The target is a TenpIN family toxin (or possibly one domain of it) from a type III toxin-antitoxin system of Actinobacillus: MLVKILGCDFAIPLHSNIKKGFILGINQETGIKHGLDYLKAICITDKTKYIGDRYYLKERQEFNKINNAQKHIIQEFEKFVKKYIKAVQEQNENILRTNYRNTTLVYYHHLLGITTK

The starting binder is an antibody Fv with these heavy and light variable domains: VH: EVQLQESGPSLVKPSQTLSLTCSVTGDSIARKLWSWIRKFPGNKLEYMGYITNLDVTSYHPSLKSRISITRDTSKNQHYLQLSSVTTEDTATYYCANNNMKYWGEGTLVTVSA VL: DIVLTQSPATLSVTPGDSVSLSCRASQSVSDYLHWYQQKSHESPRLLIKYASTLESGIPSRFSGSGSGTDFTLSINSVETEDFGMYFCQQSKSFPWTFGGGTKLEIK

Computed backbone of the complex, before any changes:
Amino acid sequence: MLVKILGCDFAIPLHSNIKKGFILGINQETGIKHGLDYLKAICITDKTKYIGDRYYLKERQEFNKINNAQKHIIQEFEKFVKKYIKAVQEQNENILRTNYRNTTLVYYHHLLGITTK
Amino acid sequence: EVQLQESGPSLVKPSQTLSLTCSVTGDSIARKLWSWIRKFPGNKLEYMGYITNLDVTSYHPSLKSRISITRDTSKNQHYLQLSSVTTEDTATYYCANNNMKYWGEGTLVTVSA
Amino acid sequence: DIVLTQSPATLSVTPGDSVSLSCRASQSVSDYLHWYQQKSHESPRLLIKYASTLESGIPSRFSGSGSGTDFTLSINSVETEDFGMYFCQQSKSFPWTFGGGTKLEIK
């Protein structure tokens, strides 16, 4: 899913076993969640290059969930990114360690206006 | 070289809103974090808050109900508003860049009846 | 909030003396401790960042040391332009806070 936040184009990937994001479904036997993974969002500079790695939703129901929730997902993801920025600026290591572990957002500090040491 | 300059009224009456402008030259505010700091009589410094290039703000908890930091990238300016001021808000007000390496000259604001 | 306690409040010295200024934090700030100088009618000037890193353009007679809760700013052979206020500031935990300052004055 492509989301524009303050001039930055982010692609939010579909992943299994997500920790933070928009949940599309849960495996009833394992409890594993799948959906839009906010932790692994990627800033896109060339949409034609990224679009080459297509992912198909297996069910029409999941496609409809994303379409019906687009405004919510955009707002939720923006809030997620803003909370990340604040946590980094204020060195809130508990939030970073628990809520943003292994996030790809670390690669975009220069785009997010984060002060670096 | 980055330069910052505070401007606004030097005298404000109690209960009014203090409004200050920070004008920035030598850098664009569209890509960086900007801070407001004040120095009280008696040499006490207080970090008031910041605004980022994505309009993320953070405010000192004692001020959060009265403070607003905003920006206008087309004018390369950022702004401080402090509502419901009292004589205890009398201070020299500074703006500063993200590392607090570059500070404005400061502007004394006196709150007096 | 993290309280930074600076001592002494005032330090009277003769040019050429070497001095140490203390900053103590109420809880650990790791190395997120910075030092500023402020002379009369001037804006604060960043001297030392992250406890011990000298800011570019600052004379090498200034140095910083410490980590956690106890920090020291040292001035080797004080010069006449060094008199003024010195503040420590922490950036570990928001709100970021300043110490009460040490006034460095001539004898």

The site combines a helical stretch of the target, from Val81 to Glu90, with neighbouring Gln91, Ile5 and Leu6 near the N-terminus, and the C-terminal segment from Leu111 to Lys117. Binder residues carry H: or L: for the heavy or light chain and are numbered sequentially along it, while target residues have no prefix. Every structure and effect on binding described here is a computed prediction, not a measurement.

In the starting design, L:Tyr32 of CDR-L1 rests against Gln91. What happens with leucine in place of L:Tyr32?

The variant is a poorer predicted binder, so the starting design remains the current lead. Leucine lacks both the ring and the hydroxyl of tyrosine, but the complex is modelled too uncertainly to show which loss matters.

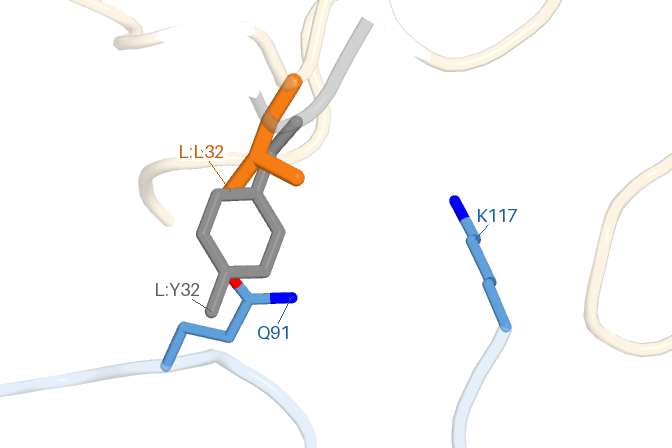
Leucine in place of L:Tyr32 near Gln91 and Lys117, with the old side chain gray, the new one orange and target residues blue. These views use one predicted model apiece and draw its polar contacts as dashes; some don't hold up in repeat predictions, and the text doesn't count them.

L:Tyr50, in CDR-L2, lies along Lys117. How does arginine in place of L:Tyr50 fare?

It scores about level with the current lead and is not kept. Arginine still lies against Lys117 and hydrogen-bonds to its backbone. The lysine gains contacts with H:Asn99 and L:His34 and a hydrogen bond with L:Tyr36, but loses its salt bridge to L:Asp31. These gains and losses may cancel.

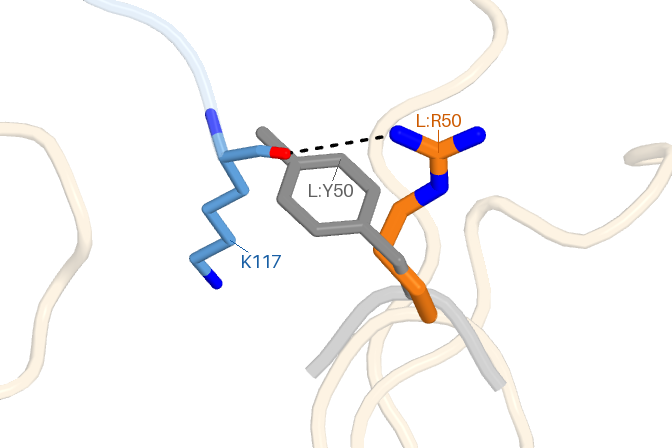
Arginine in place of L:Tyr50, shown with Lys117.

What about aspartate in place of L:Tyr50, the same ring that touches Lys117?

The predicted effect is negative, and no reliable binding geometry emerges. Although an acid might seem a natural partner for lysine, aspartate may be too short to provide the contact that tyrosine and arginine both make.

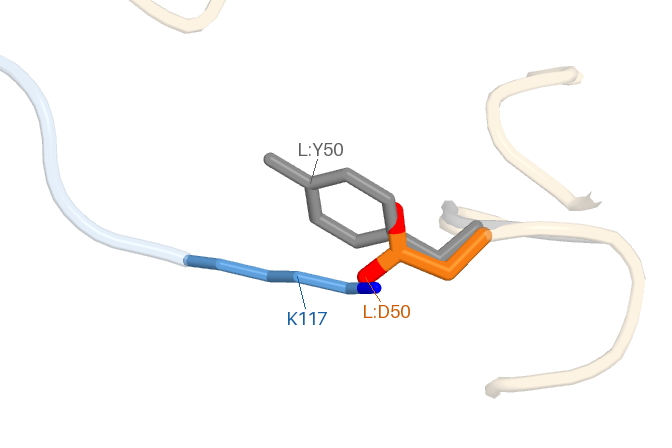
Aspartate in place of L:Tyr50 beside Lys117, laid onto the earlier design's pose.

L:Ser91, in CDR-L3, only grazes the target's Gln91. What does threonine in place of L:Ser91 do?

This variant is expected to be a stronger binder and becomes the current lead. Threonine's contact with Gln91 is just as light, and the hydrogen bond from H:Asn98 to Thr115 disappears, so the contacts do not explain the gain. The added methyl group might steady the loop.

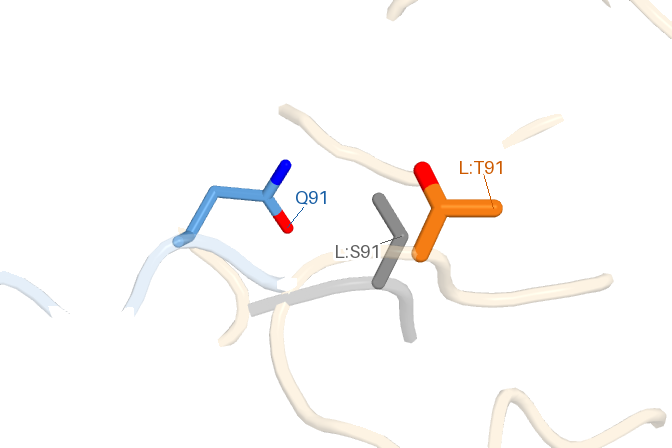
Threonine in place of L:Ser91, shown with Gln91.

H:Tyr50, in CDR-H2, touches Gln89 and Glu90 and hydrogen-bonds to the latter. What follows from arginine in place of H:Tyr50?

The variant scores far below the current lead and cannot be placed on the target with confidence. Arginine could in principle pair with Glu90, but its flexible chain is probably a poor substitute for a rigid ring that holds a hydroxyl in position.

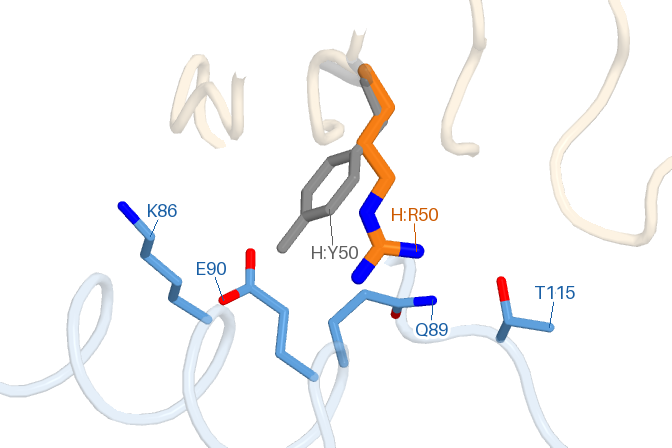
Arginine in place of H:Tyr50, overlaid on the earlier design's pose with Lys86, Gln89, Glu90 and Thr115.

In the current lead, L:Tyr32 contacts both Gln91 and Lys117. What is the effect of phenylalanine in place of L:Tyr32?

It gives a much poorer predicted binder, with an uncertain pose. Only the hydroxyl has been removed, which suggests that this group matters in these polar surroundings, although no hydrogen bond from it to the target is seen.

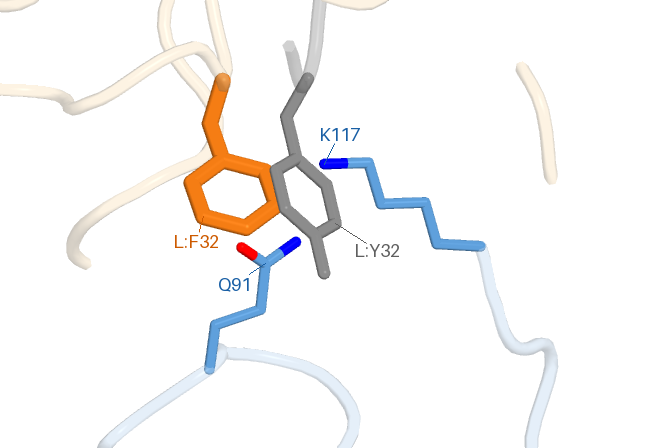
Phenylalanine in place of L:Tyr32, with Gln91 and Lys117.

How does glutamate in place of L:Tyr32 compare, at this same spot by Gln91 and Lys117?

It is markedly inferior by the score, and the model settles on no dependable complex. Polarity alone seems insufficient, and a negative charge brings no apparent benefit despite the nearby lysine.

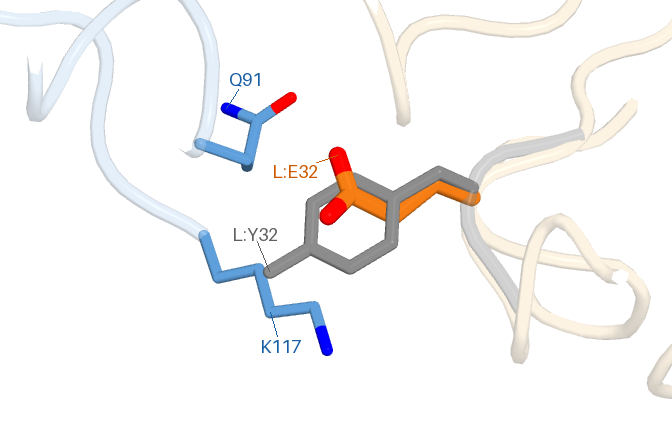
Glutamate in place of L:Tyr32, set on the earlier design's pose next to Gln91 and Lys117.

H:Asn53, in CDR-H2, hydrogen-bonds to the backbone of Leu111. What comes of valine in place of H:Asn53?

The predicted effect is large and positive, and this variant takes over as the current lead. Valine gives up the hydrogen bond and nestles against Ile85 and Leu112. Nearby, the backbone of H:Thr57 gains a hydrogen bond to Lys86, while H:Leu54 loses touch with Ile85. Covering this hydrophobic patch with a nonpolar side chain is probably worth more than the polar bond it displaces.

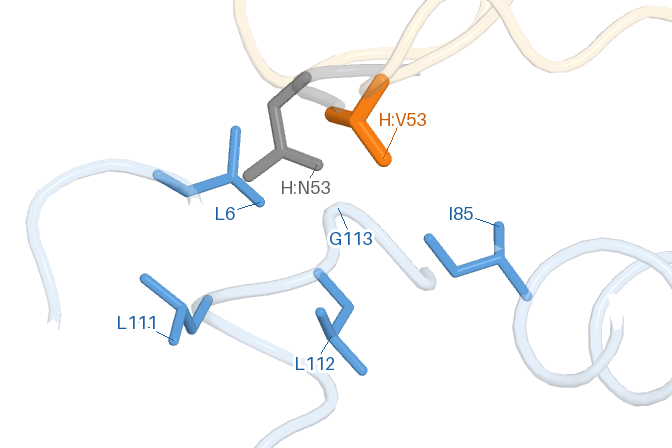
Valine in place of H:Asn53, among Leu6, Ile85, Leu111, Leu112 and Gly113.

H:Thr52 of CDR-H2 brushes Ile85 and Gly113, H:Met100 of CDR-H3 has no consistent target contact, and L:Trp96 of CDR-L3 leans on Gln89. What results from tyrosine in place of H:Thr52, glycine in place of H:Met100 and tyrosine in place of L:Trp96, all together?

The predicted effect is roughly neutral, and none of these changes is carried forward. H:Tyr52 lies against Ile85 and Gln89 and hydrogen-bonds to the backbones of Gly113 and Ile114. L:Tyr96 hydrogen-bonds to both the backbone and side chain of Gln89, while H:Gly100 makes no lasting contact. The new bonds may be offset by the cost of burying polar groups or by a looser CDR-H3, but the individual effects cannot be separated.

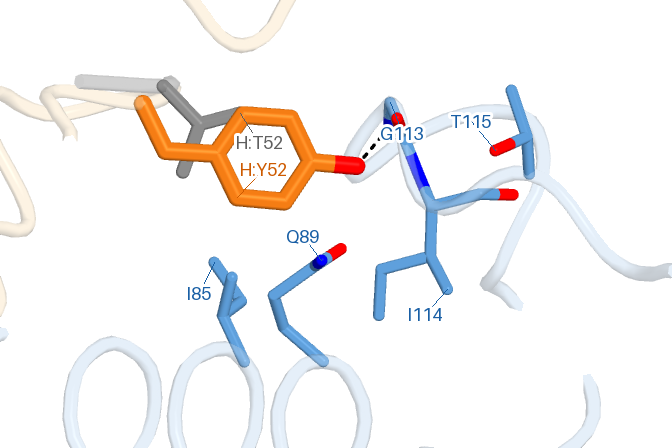
Tyrosine in place of H:Thr52, with Ile85, Gln89, Gly113, Ile114 and Thr115.

In the current lead, L:Thr91 forms a backbone hydrogen bond with the target's Gln91. How does glutamine in place of L:Thr91 do?

The variant is expected to be a far weaker binder, and its position on the target is unresolved. Since serine and threonine are both accommodated, the longer side chain may crowd this spot and displace the loop's backbone.

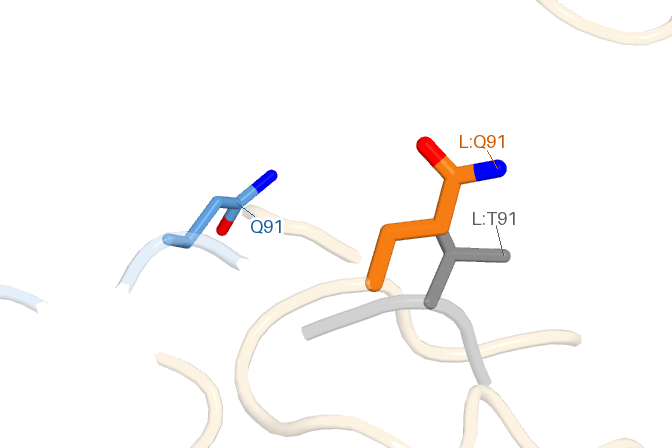
Glutamine in place of L:Thr91, shown with the target's Gln91.

H:Thr52 still skims Ile85 and Gly113, while in CDR-L3, L:Lys92 makes a backbone hydrogen bond with Gln91 and L:Phe94 sits against Glu90. What is the combined effect of phenylalanine in place of H:Thr52, asparagine in place of L:Lys92 and tryptophan in place of L:Phe94?

The combination is superior by the score and becomes the current lead. H:Phe52 spreads across Ile85, Gln89, Gly113 and Ile114, L:Trp94 keeps the contact with Glu90, and L:Asn92 only lightly meets Glu90 and Gln91. H:Leu54 gains a backbone hydrogen bond to Lys82, while H:Tyr50 and L:Trp96 lose contact with Gln89 and H:Val53 with Leu112. Fuller coverage of the space between the helix and the C-terminal segment may contribute, but no single change can be given the credit.

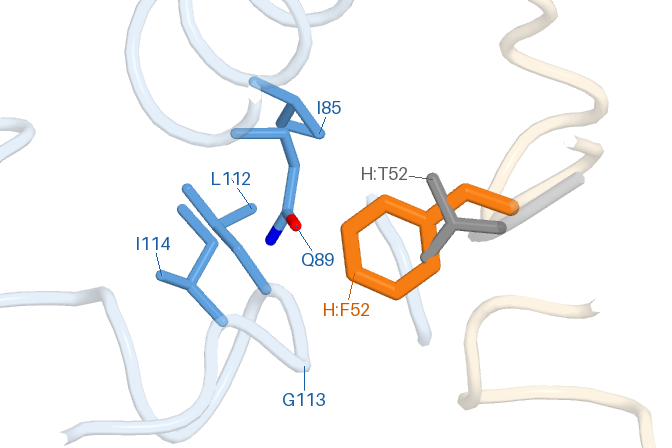
Phenylalanine in place of H:Thr52, with Ile85, Gln89, Leu112, Gly113 and Ile114.

L:Tyr32 now rests on Gln91 without Lys117. What happens with threonine in place of L:Tyr32?

Predicted binding is essentially unchanged, and tyrosine stays. Threonine scarcely reaches Gln91. It does share a hydroxyl with tyrosine, which leucine, phenylalanine and glutamate lack, but those were tested on earlier leads, and the position may simply matter less now.

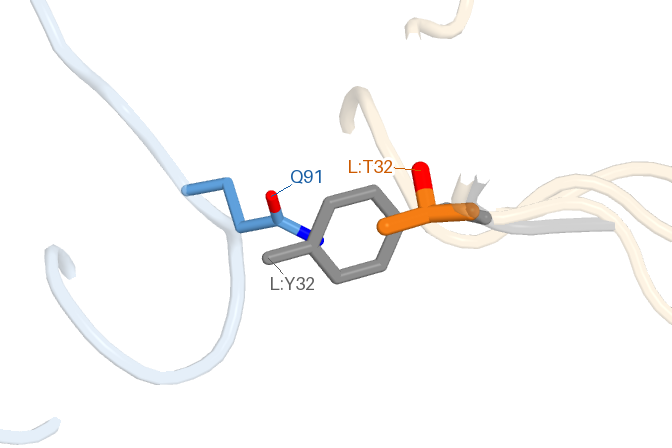
Threonine in place of L:Tyr32, shown with Gln91.

H:Leu54, in CDR-H2, touches Leu6 and Lys82 and makes a backbone hydrogen bond to that lysine. How does phenylalanine in place of H:Leu54 fare?

It scores below the current lead. The ring contacts Ile5, Glu78 and Lys82, but the Leu6 contact and the hydrogen bond are gone. H:Val56 picks up Ile85, while H:Arg31 loses both its contact with Leu6 and its hydrogen bond to that residue's backbone. The bulkier side chain seems to disturb the fit around Leu6.

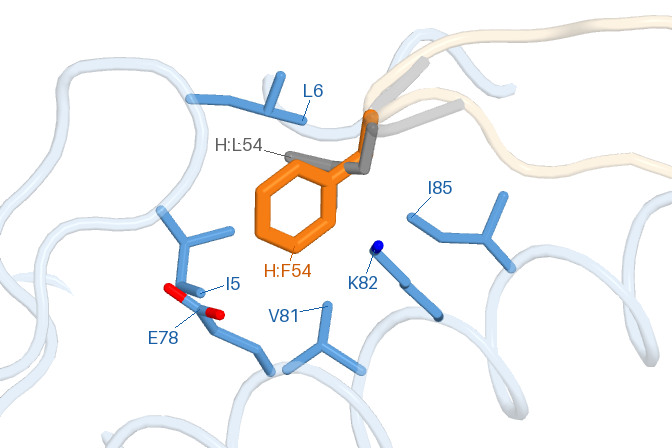
Phenylalanine in place of H:Leu54, with Ile5, Leu6, Glu78, Val81, Lys82 and Ile85.

What does aspartate in place of H:Leu54, between Leu6 and Lys82, bring?

The predicted effect is strongly negative, and no trustworthy pose is found. Putting a charge against a largely hydrophobic surface probably costs more than any attraction to Lys82 could repay.

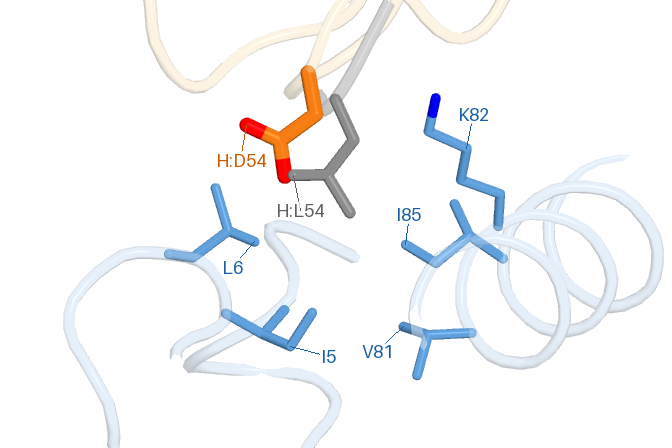
Aspartate in place of H:Leu54, superimposed on the earlier design's pose with Ile5, Leu6, Val81, Lys82 and Ile85.

And what of valine in place of H:Leu54, again facing Leu6 and Lys82?

This variant is a poorer predicted binder. Valine keeps both contacts and the backbone hydrogen bond, and H:Val56 gains Ile85, so the contacts do not account for the decline. The shorter side chain may fill the space less well.

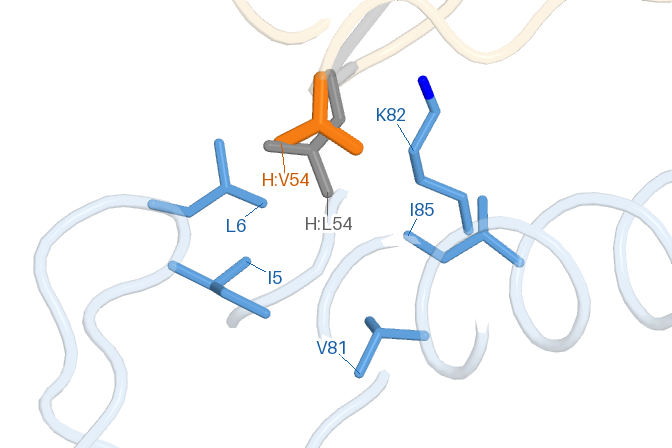
Valine in place of H:Leu54, with Ile5, Leu6, Val81, Lys82 and Ile85.

The best design overall carries H:Phe52, H:Val53, L:Thr91, L:Asn92 and L:Trp94. It scores far above the starting design, with a moderately confident predicted interface, and has this sequence: VH: EVQLQESGPSLVKPSQTLSLTCSVTGDSIARKLWSWIRKFPGNKLEYMGYIFVLDVTSYHPSLKSRISITRDTSKNQHYLQLSSVTTEDTATYYCANNNMKYWGEGTLVTVSA VL: DIVLTQSPATLSVTPGDSVSLSCRASQSVSDYLHWYQQKSHESPRLLIKYASTLESGIPSRFSGSGSGTDFTLSINSVETEDFGMYFCQQTNSWPWTFGGGTKLEIK

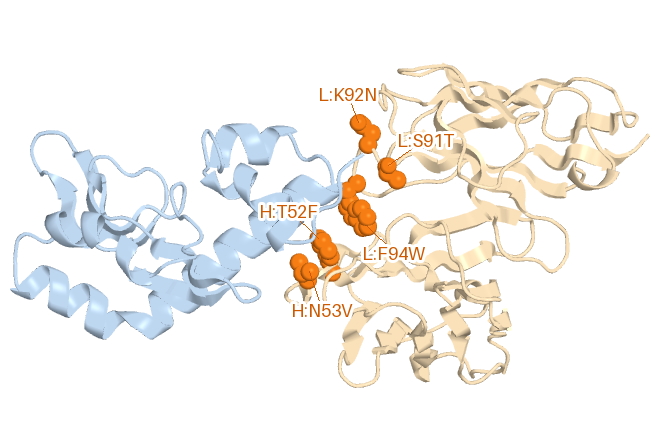
The whole final complex, with the target pale blue, the binder pale orange and side chains that differ from the start as orange spheres.

What, then, does this target want from a binder? The predictions favor well-fitted nonpolar side chains in CDR-H2, over the patch around Leu6 and Ile85. H:Val53 gives the largest single gain, and H:Leu54 outperforms larger, smaller and charged replacements. H:Phe52 extends the coverage toward Gly113 and Ile114, though its support comes only from a combined change. Around this core, H:Arg31 bonds to the backbones of Leu6 and Leu111, and the CDR-H2 backbone bonds to Lys82 and Lys86.

On the polar side, the predictions favor keeping H:Tyr50, which joins H:Ser58 in hydrogen-bonding to Glu90, while L:Trp94 and L:Trp96 lie against the same residue. Near Gln91 they favor a compact threonine at L:91 and tyrosine at L:32, where threonine also serves in the final setting. Against Lys117, they favor a long side chain at L:50, either tyrosine or arginine.

They argue against lengthening L:91, against leucine or phenylalanine at L:32, and against adding a charge merely because the opposite one is nearby. Aspartate at L:50 or H:54, glutamate at L:32 and arginine at H:50 all weaken predicted binding.